Fitting a nanobody to a LysR family regulator

A helical protein surface that mixes greasy side chains with polar and charged ones poses a chemical problem: a binder must cover the first kind without cutting the others off from water or a bonding partner. Here the surface belongs to a LysR family transcriptional regulator from Streptomycetaceae, and the binder is a nanobody.

Target sequence: MQKVSRTKNCLSRLRHLLQLPGHRNLSAAAASLDVKPGTLSHQLRCLETTVKFTLITHTNPLTSTSAGARFLAEAQLLIGLLDEMEPFTGPVPTTPPLDK

Starting nanobody: EVQLVESGGGLVQPGGSLRLSCAASGFNIIYFPIAWFRQAPGKEREGVSGINLVLVETYYADSVKGRFTISSDNAKNTVYLQMNSLRPEDTAVYYCARARGGLGDLLNPANYAYWGKGTLVTVSS

Every structure and every change in binding described here comes from a computer prediction, with nothing measured at the bench. Residues are numbered sequentially along each chain, without an antibody numbering scheme. All changes are in the nanobody, whose binding loops are CDR1, CDR2 and CDR3, and each variant is compared with the parent sequence, the best design up to that point.

What do Y31L, P33N and L103E do together? In CDR1, Y31 rests on target L18, I79 and G80, and P33 grazes target Q76, while L103 in CDR3 lies against target A73. Predicted binding is greatly reduced, and the nanobody cannot be placed reliably. Losing the aromatic ring may matter, but the three effects cannot be separated.

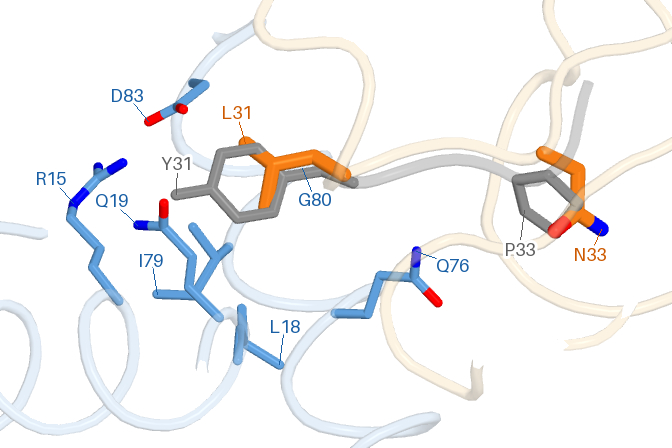
Y31L and P33N, with old side chains in gray, new ones in orange and target residues, including L18, Q76 and I79, in blue. Here and below, any dashes link polar atoms that lie close in one sampled model; the text counts only contacts that most of the models share.

How does a variant with Y31F, V56L and L103R fare? Y31 and L103 start from the same contacts, and V56 in CDR2 touches P21 in a target loop. It scores above the parent sequence, and all three changes are carried forward. F31 lies against target R15, L18, Q19 and I79, L56 covers target P21 and G22, and R103 forms a salt bridge with target E74. A less polar ring, a longer hydrophobic side chain and a new charge pair could each contribute.

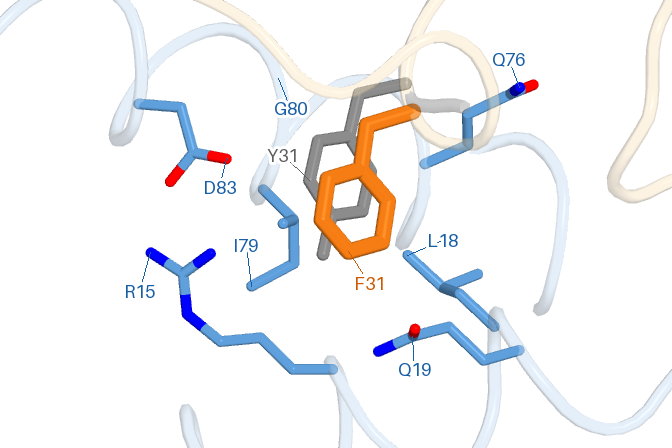
Y31F among target residues including R15, L18, Q19 and I79.

What follows from I29V, F32Y and L56G? In CDR1, I29 has no steady partner and F32 sits on target G80, while L56 covers target P21 and G22. Computed binding goes down sharply, leaving no trustworthy picture of the complex. Glycine has no side chain to offer the target loop, and tyrosine's hydroxyl may be awkward to bury.

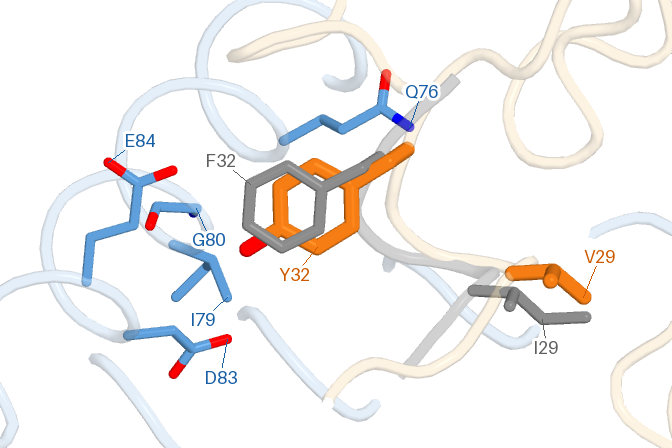
F32Y and I29V, with target residues including G80, D83 and E84.

How does the interface respond to N52R, L56H and R103S? N52 in CDR2 hydrogen bonds to target Q76, L56 meets target P21 and G22, and R103 pairs with target E74. The modelled interface deteriorates badly, and its geometry becomes uncertain. Arginine may be too long to stand in for asparagine, though the other two changes also put contacts at risk.

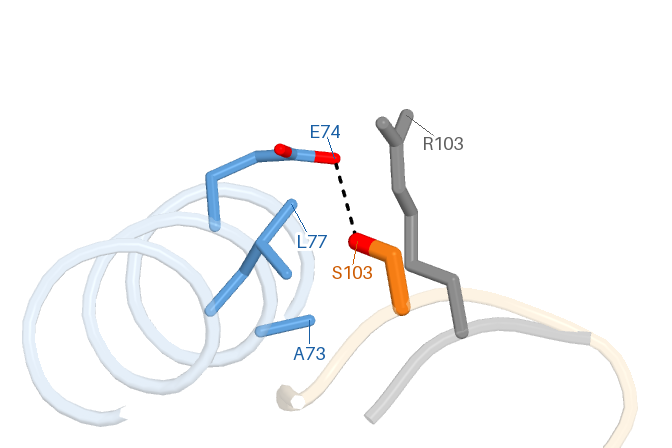
R103S beside target A73, E74 and L77.

Where do L53Q, R98F and R103L lead? L53 in CDR2 only brushes target P21, whereas R98 and R103 in CDR3 form salt bridges with target E84 and E74, respectively. The variant scores far below the parent sequence and has no dependable placement. A plausible cause is that both glutamates lose their positive partners.

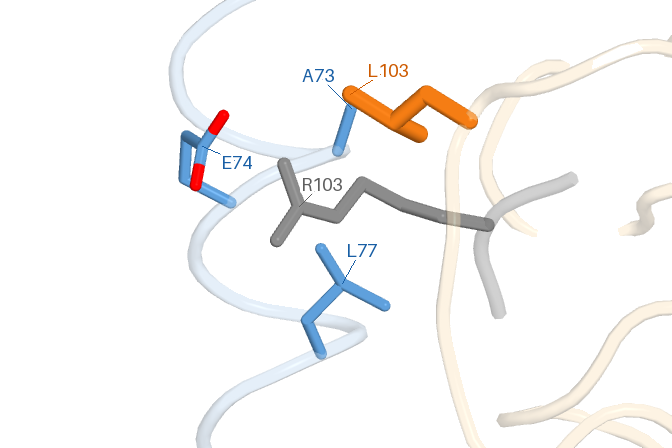
R103L with target A73, E74 and L77.

What does G101P do alone? This CDR3 glycine makes only glancing contact with target L77. Predicted binding is improved, and the change joins the parent sequence. P101 settles against target G80, L81 and E84. Its compact ring probably fills space over the target glycine, and proline's restricted backbone may also lower the cost of ordering the loop.

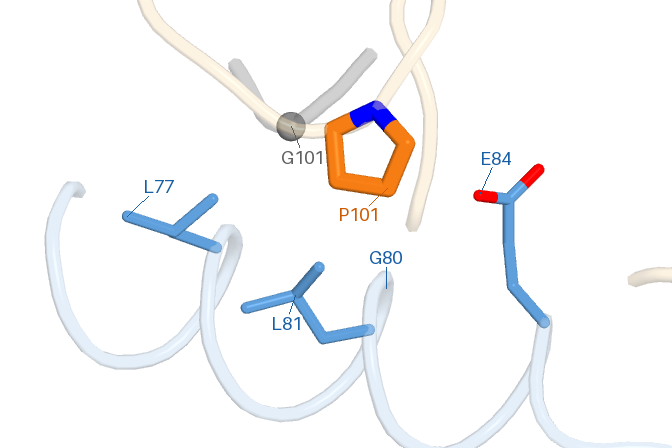
G101P facing target L77, G80, L81 and E84.

What happens with L56H, R98Y and G102L? L56 lies on target P21 and G22, R98 pairs with target E84, and G102 in CDR3 skims target L77. Computed binding falls steeply, and no clear arrangement of the two proteins emerges. Tyrosine cannot supply the charge for the salt bridge, which is one possible cause alongside a more polar residue at 56 and added bulk at 102.

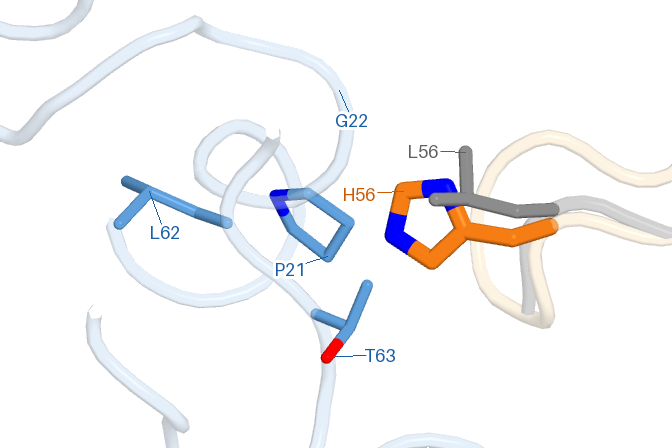
L56H near target P21, G22, L62 and T63, with the variant laid onto the earlier design's pose.

What is the effect of I30V, L55F and P109E? I30 in CDR1 touches target Q19 and hydrogen bonds through its backbone to target Q76. L55 in CDR2 rests on target A73, and P109 in CDR3 has no lasting contact. The modelled interface improves greatly, and all three changes are kept.

F55 spreads across target A69, L72 and A73, V30 still touches target Q19, and E109 finds no steady partner. The backbone bond to target Q76 now comes from F31, and the binder's N28 gains a hydrogen bond to target Q19. Meanwhile V54 loses target L72, and R103 trades its salt bridge for contact with target A73. A broad ring over two small alanines is an appealing explanation, although no variant tests L55F alone.

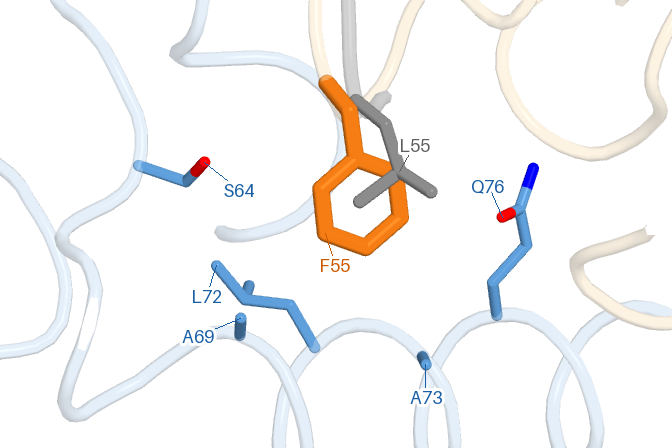
L55F with target S64, A69, L72, A73 and Q76.

Which way does G102S move the prediction? G102 lies at the very edge of contact with target Q76 and L77. Predicted binding is strongly reduced. S102 still grazes target L77, the backbone bond to target Q76 moves from F31 to V30, and F55 picks up target S64. These small shifts do not explain the loss; perhaps the loop needs a backbone shape that glycine adopts most easily.

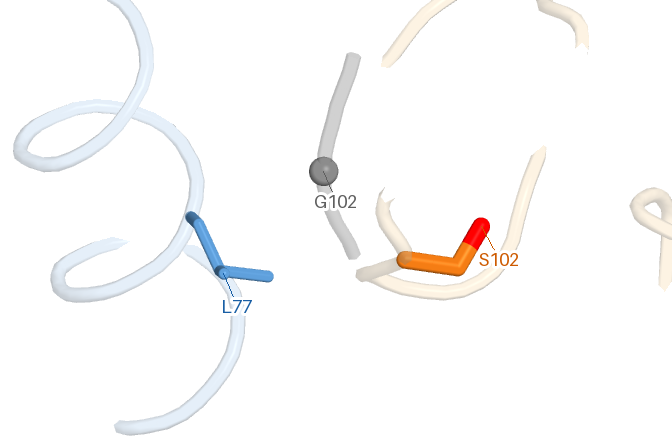
G102S near target L77, with the old binder laid onto the new pose.

How do F31I, F32L and L56I compare with the residues they replace? F31 contacts target R15, L18, Q19 and I79, F32 meets target G80 and D83, and L56 covers target P21 and G22. The variant scores far below the parent sequence. I31 keeps the backbone bond but loses target R15 and Q19, L32 loses target D83, and I56 loses target G22. Elsewhere V54 regains target L72 and R103 leaves target A73. Each replacement is hydrophobic yet covers less, which suggests that shape and reach count.

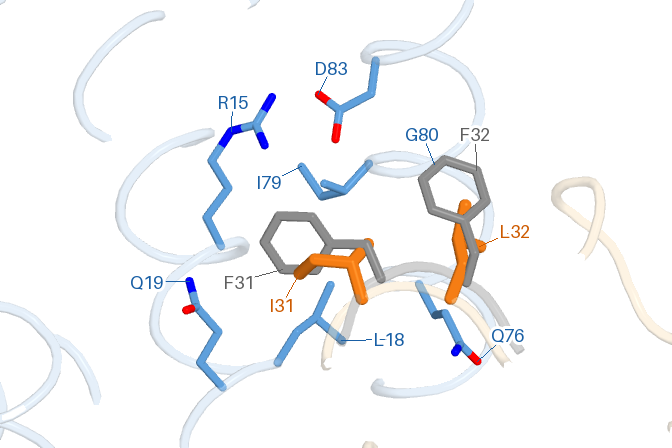
F31I and F32L with target residues including R15, L18, I79, G80 and D83.

What comes of P33I, at a position that only brushes target Q76? Computed binding goes down a long way, and the nanobody's position becomes uncertain. So faint a contact cannot readily account for this. Proline may instead shape the end of CDR1, supporting the two rings just before it.

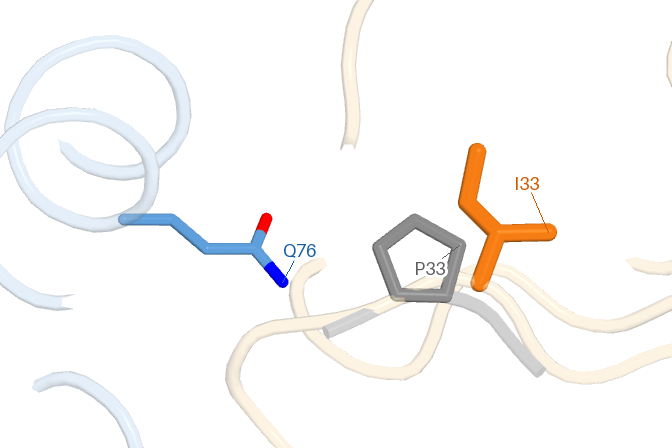
P33I next to target Q76.

What does P101G do in the present parent sequence, where P101 lies against target G80, L81 and E84? The modelled interface deteriorates severely, with no reliable fit remaining. This single reversal agrees with the earlier gain and suggests that proline's packing, its stiffness or both still matter after the changes made since.

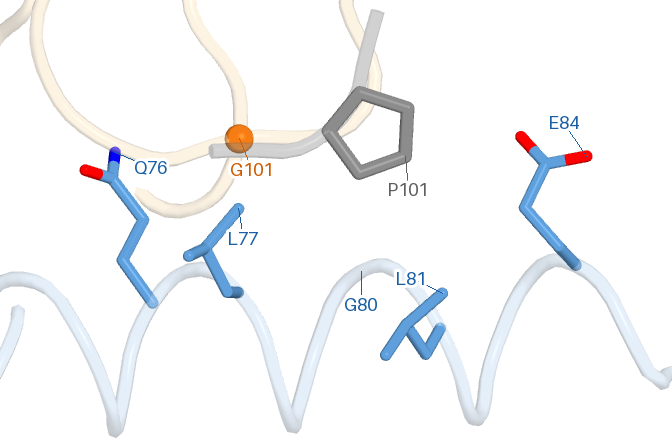
P101G with target Q76, L77, G80, L81 and E84.

What if F31P, L53N and G102V come together? F31 covers the patch around target L18, while L53 lightly touches target P21 and G102 skims target Q76 and L77. Predicted binding is much reduced. P31 retains only target I79 and the backbone bond to target Q76, N53 has no steady contact, and V102 grazes target L77. R103 swings from target A73 back to its salt bridge with E74, which evidently does not compensate. The missing aromatic ring and the missing glycine are both likely causes.

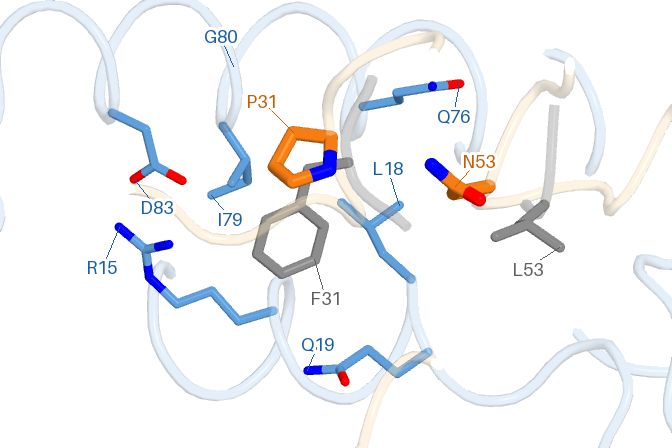
F31P and L53N, with target residues including R15, L18, Q19 and I79.

How does the site take F31W, P33L and P101F? F31 spans target R15, L18, Q19 and I79, P33 is just within reach of target Q76, and P101 sits over target G80, L81 and E84. The variant scores far below the parent sequence, and its contacts cannot be read with confidence. All three side chains grow, so crowding is possible, and both prolines have already proved sensitive to replacement.

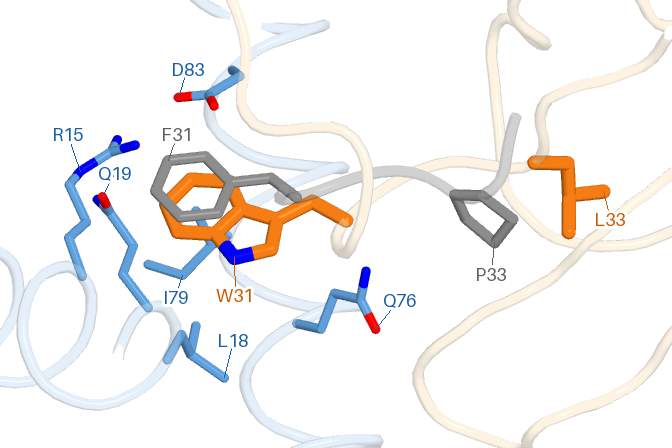
F31W and P33L, with target residues including L18, Q19, Q76 and I79.

What results from V30G, V54L and P101I? V30 touches target Q19, V54 in CDR2 lies between target L18 and Q76, and P101 meets target G80, L81 and E84. Computed binding drops heavily, without a credible bound arrangement. Isoleucine is nonpolar but lacks proline's backbone ring, which may matter, as may the altered sizes at 30 and 54.

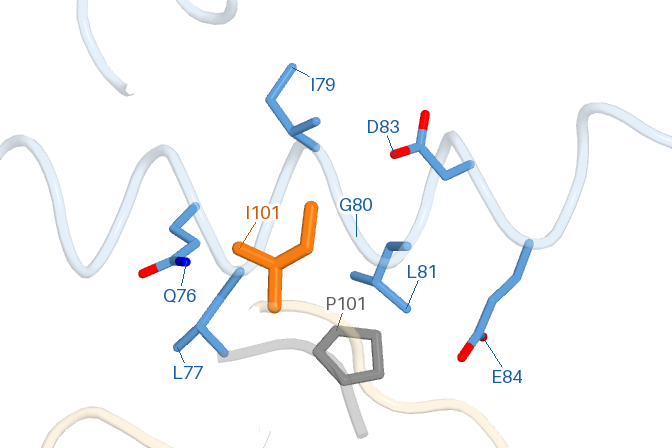
P101I with target residues including L77, G80, L81 and E84.

Where does a variant with N28K, L53H and R98Y land? N28 in CDR1 hydrogen bonds to target Q19, L53 brushes target P21, and R98 pairs with target E84. It scores far below the parent sequence, and the prediction settles on no convincing complex. Disturbing two polar links at once is a reasonable explanation.

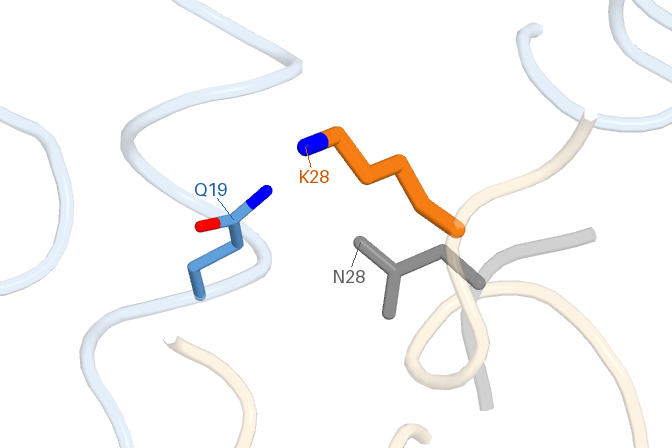
N28K beside target Q19.

What about F32Y, L56D and Y114D? F32 rests on target G80 and D83, L56 covers target P21 and G22, and Y114 in CDR3 just reaches target E84. Predicted binding is sharply reduced, and the binding geometry is unresolved. One aspartate would face a nonpolar proline and the other might repel the target glutamate, while the added hydroxyl at 32 is again a suspect.

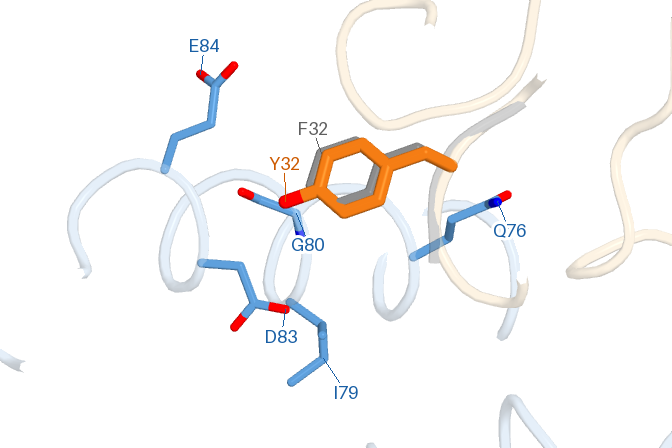
F32Y near target G80, D83 and E84, with the variant laid onto the earlier design's pose.

How do N28S, F31L and L53Y play out? N28 bonds to target Q19, F31 lies across target R15, L18, Q19 and I79, and L53 grazes target P21. The modelled interface deteriorates greatly. S28 loses the hydrogen bond, the L31 side chain holds only target L18 although its backbone bond survives, and Y53 merely skims target P21 and G22. Y114 gains a hydrogen bond to target E84, and R103 leaves target A73. The smaller side chains at 28 and 31 probably fall short of their partners.

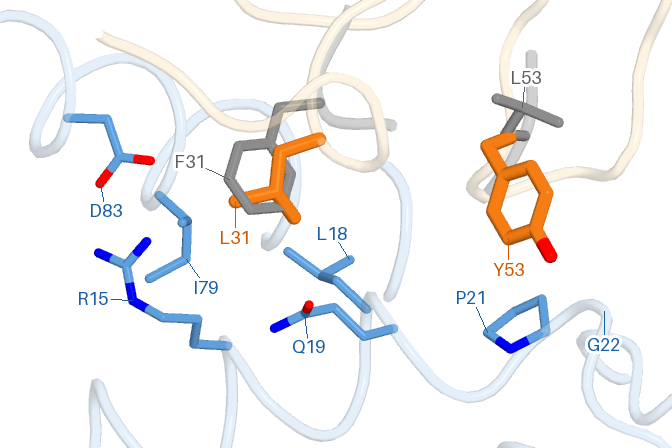
F31L and L53Y with target residues including L18, Q19, P21 and G22.

What do F32S, N52L and V54T bring? F32 contacts target G80 and D83, N52 hydrogen bonds to target Q76, and V54 leans on target L18 and Q76. Computed binding goes down steeply, and the nanobody has no well-defined seat. The likely trouble is mismatched polarity, since two nonpolar contacts gain hydroxyls while a hydrogen-bonding amide becomes a hydrocarbon.

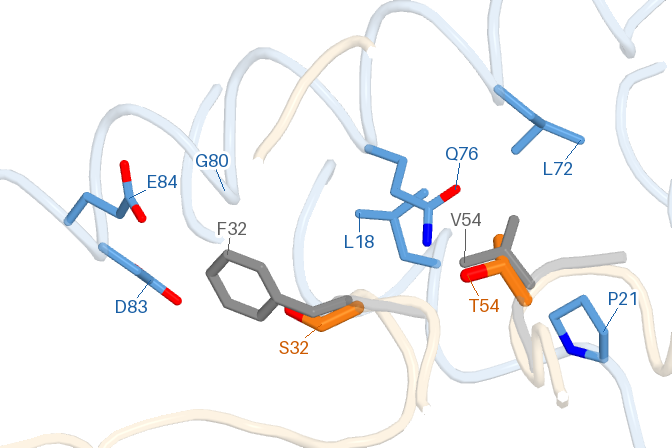
V54T and F32S near target L18, Q76, G80 and D83, with the variant laid onto the earlier design's pose.

The best design overall carries I30V, Y31F, L55F, V56L, G101P, L103R and P109E. It scores far above the starting nanobody, and its interface is predicted with confidence.

Final nanobody: EVQLVESGGGLVQPGGSLRLSCAASGFNIVFFPIAWFRQAPGKEREGVSGINLVFLETYYADSVKGRFTISSDNAKNTVYLQMNSLRPEDTAVYYCARARPGRGDLLNEANYAYWGKGTLVTVSS

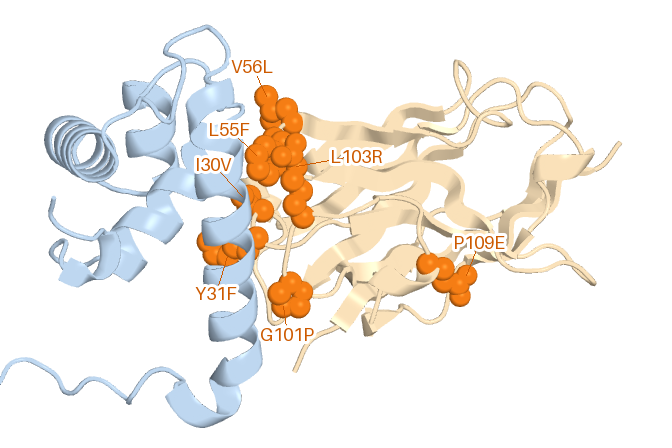
The whole final complex, with the target in pale blue, the binder in pale orange and side chains that differ from the start as orange spheres.

Against this target, the predictions favor nonpolar side chains of particular shapes. Phenylalanine at binder position 31 covers target R15, L18, Q19 and I79, another at 32 covers target G80 and D83, and one at 55 covers target A69, L72 and A73. V54 meets target L18 and Q76, and L56 reaches the target loop at P21 and G22. Around this packing lie polar links, from N28 to target Q19, from N52 and the CDR1 backbone to target Q76, and from the positive R98 to target E84. The salt bridge to target E74 appears dispensable, since the best design lacks it.

Those preferences rest on grouped changes. The firmest evidence, from single changes, favors proline at 101 against target G80, L81 and E84, along with proline at 33 and glycine at 102, which hardly meet the target and may set loop shape. The predictions argue against replacing these three, and more tentatively against trading the CDR1 phenylalanines for smaller side chains, making 56 polar or removing the charge at 98.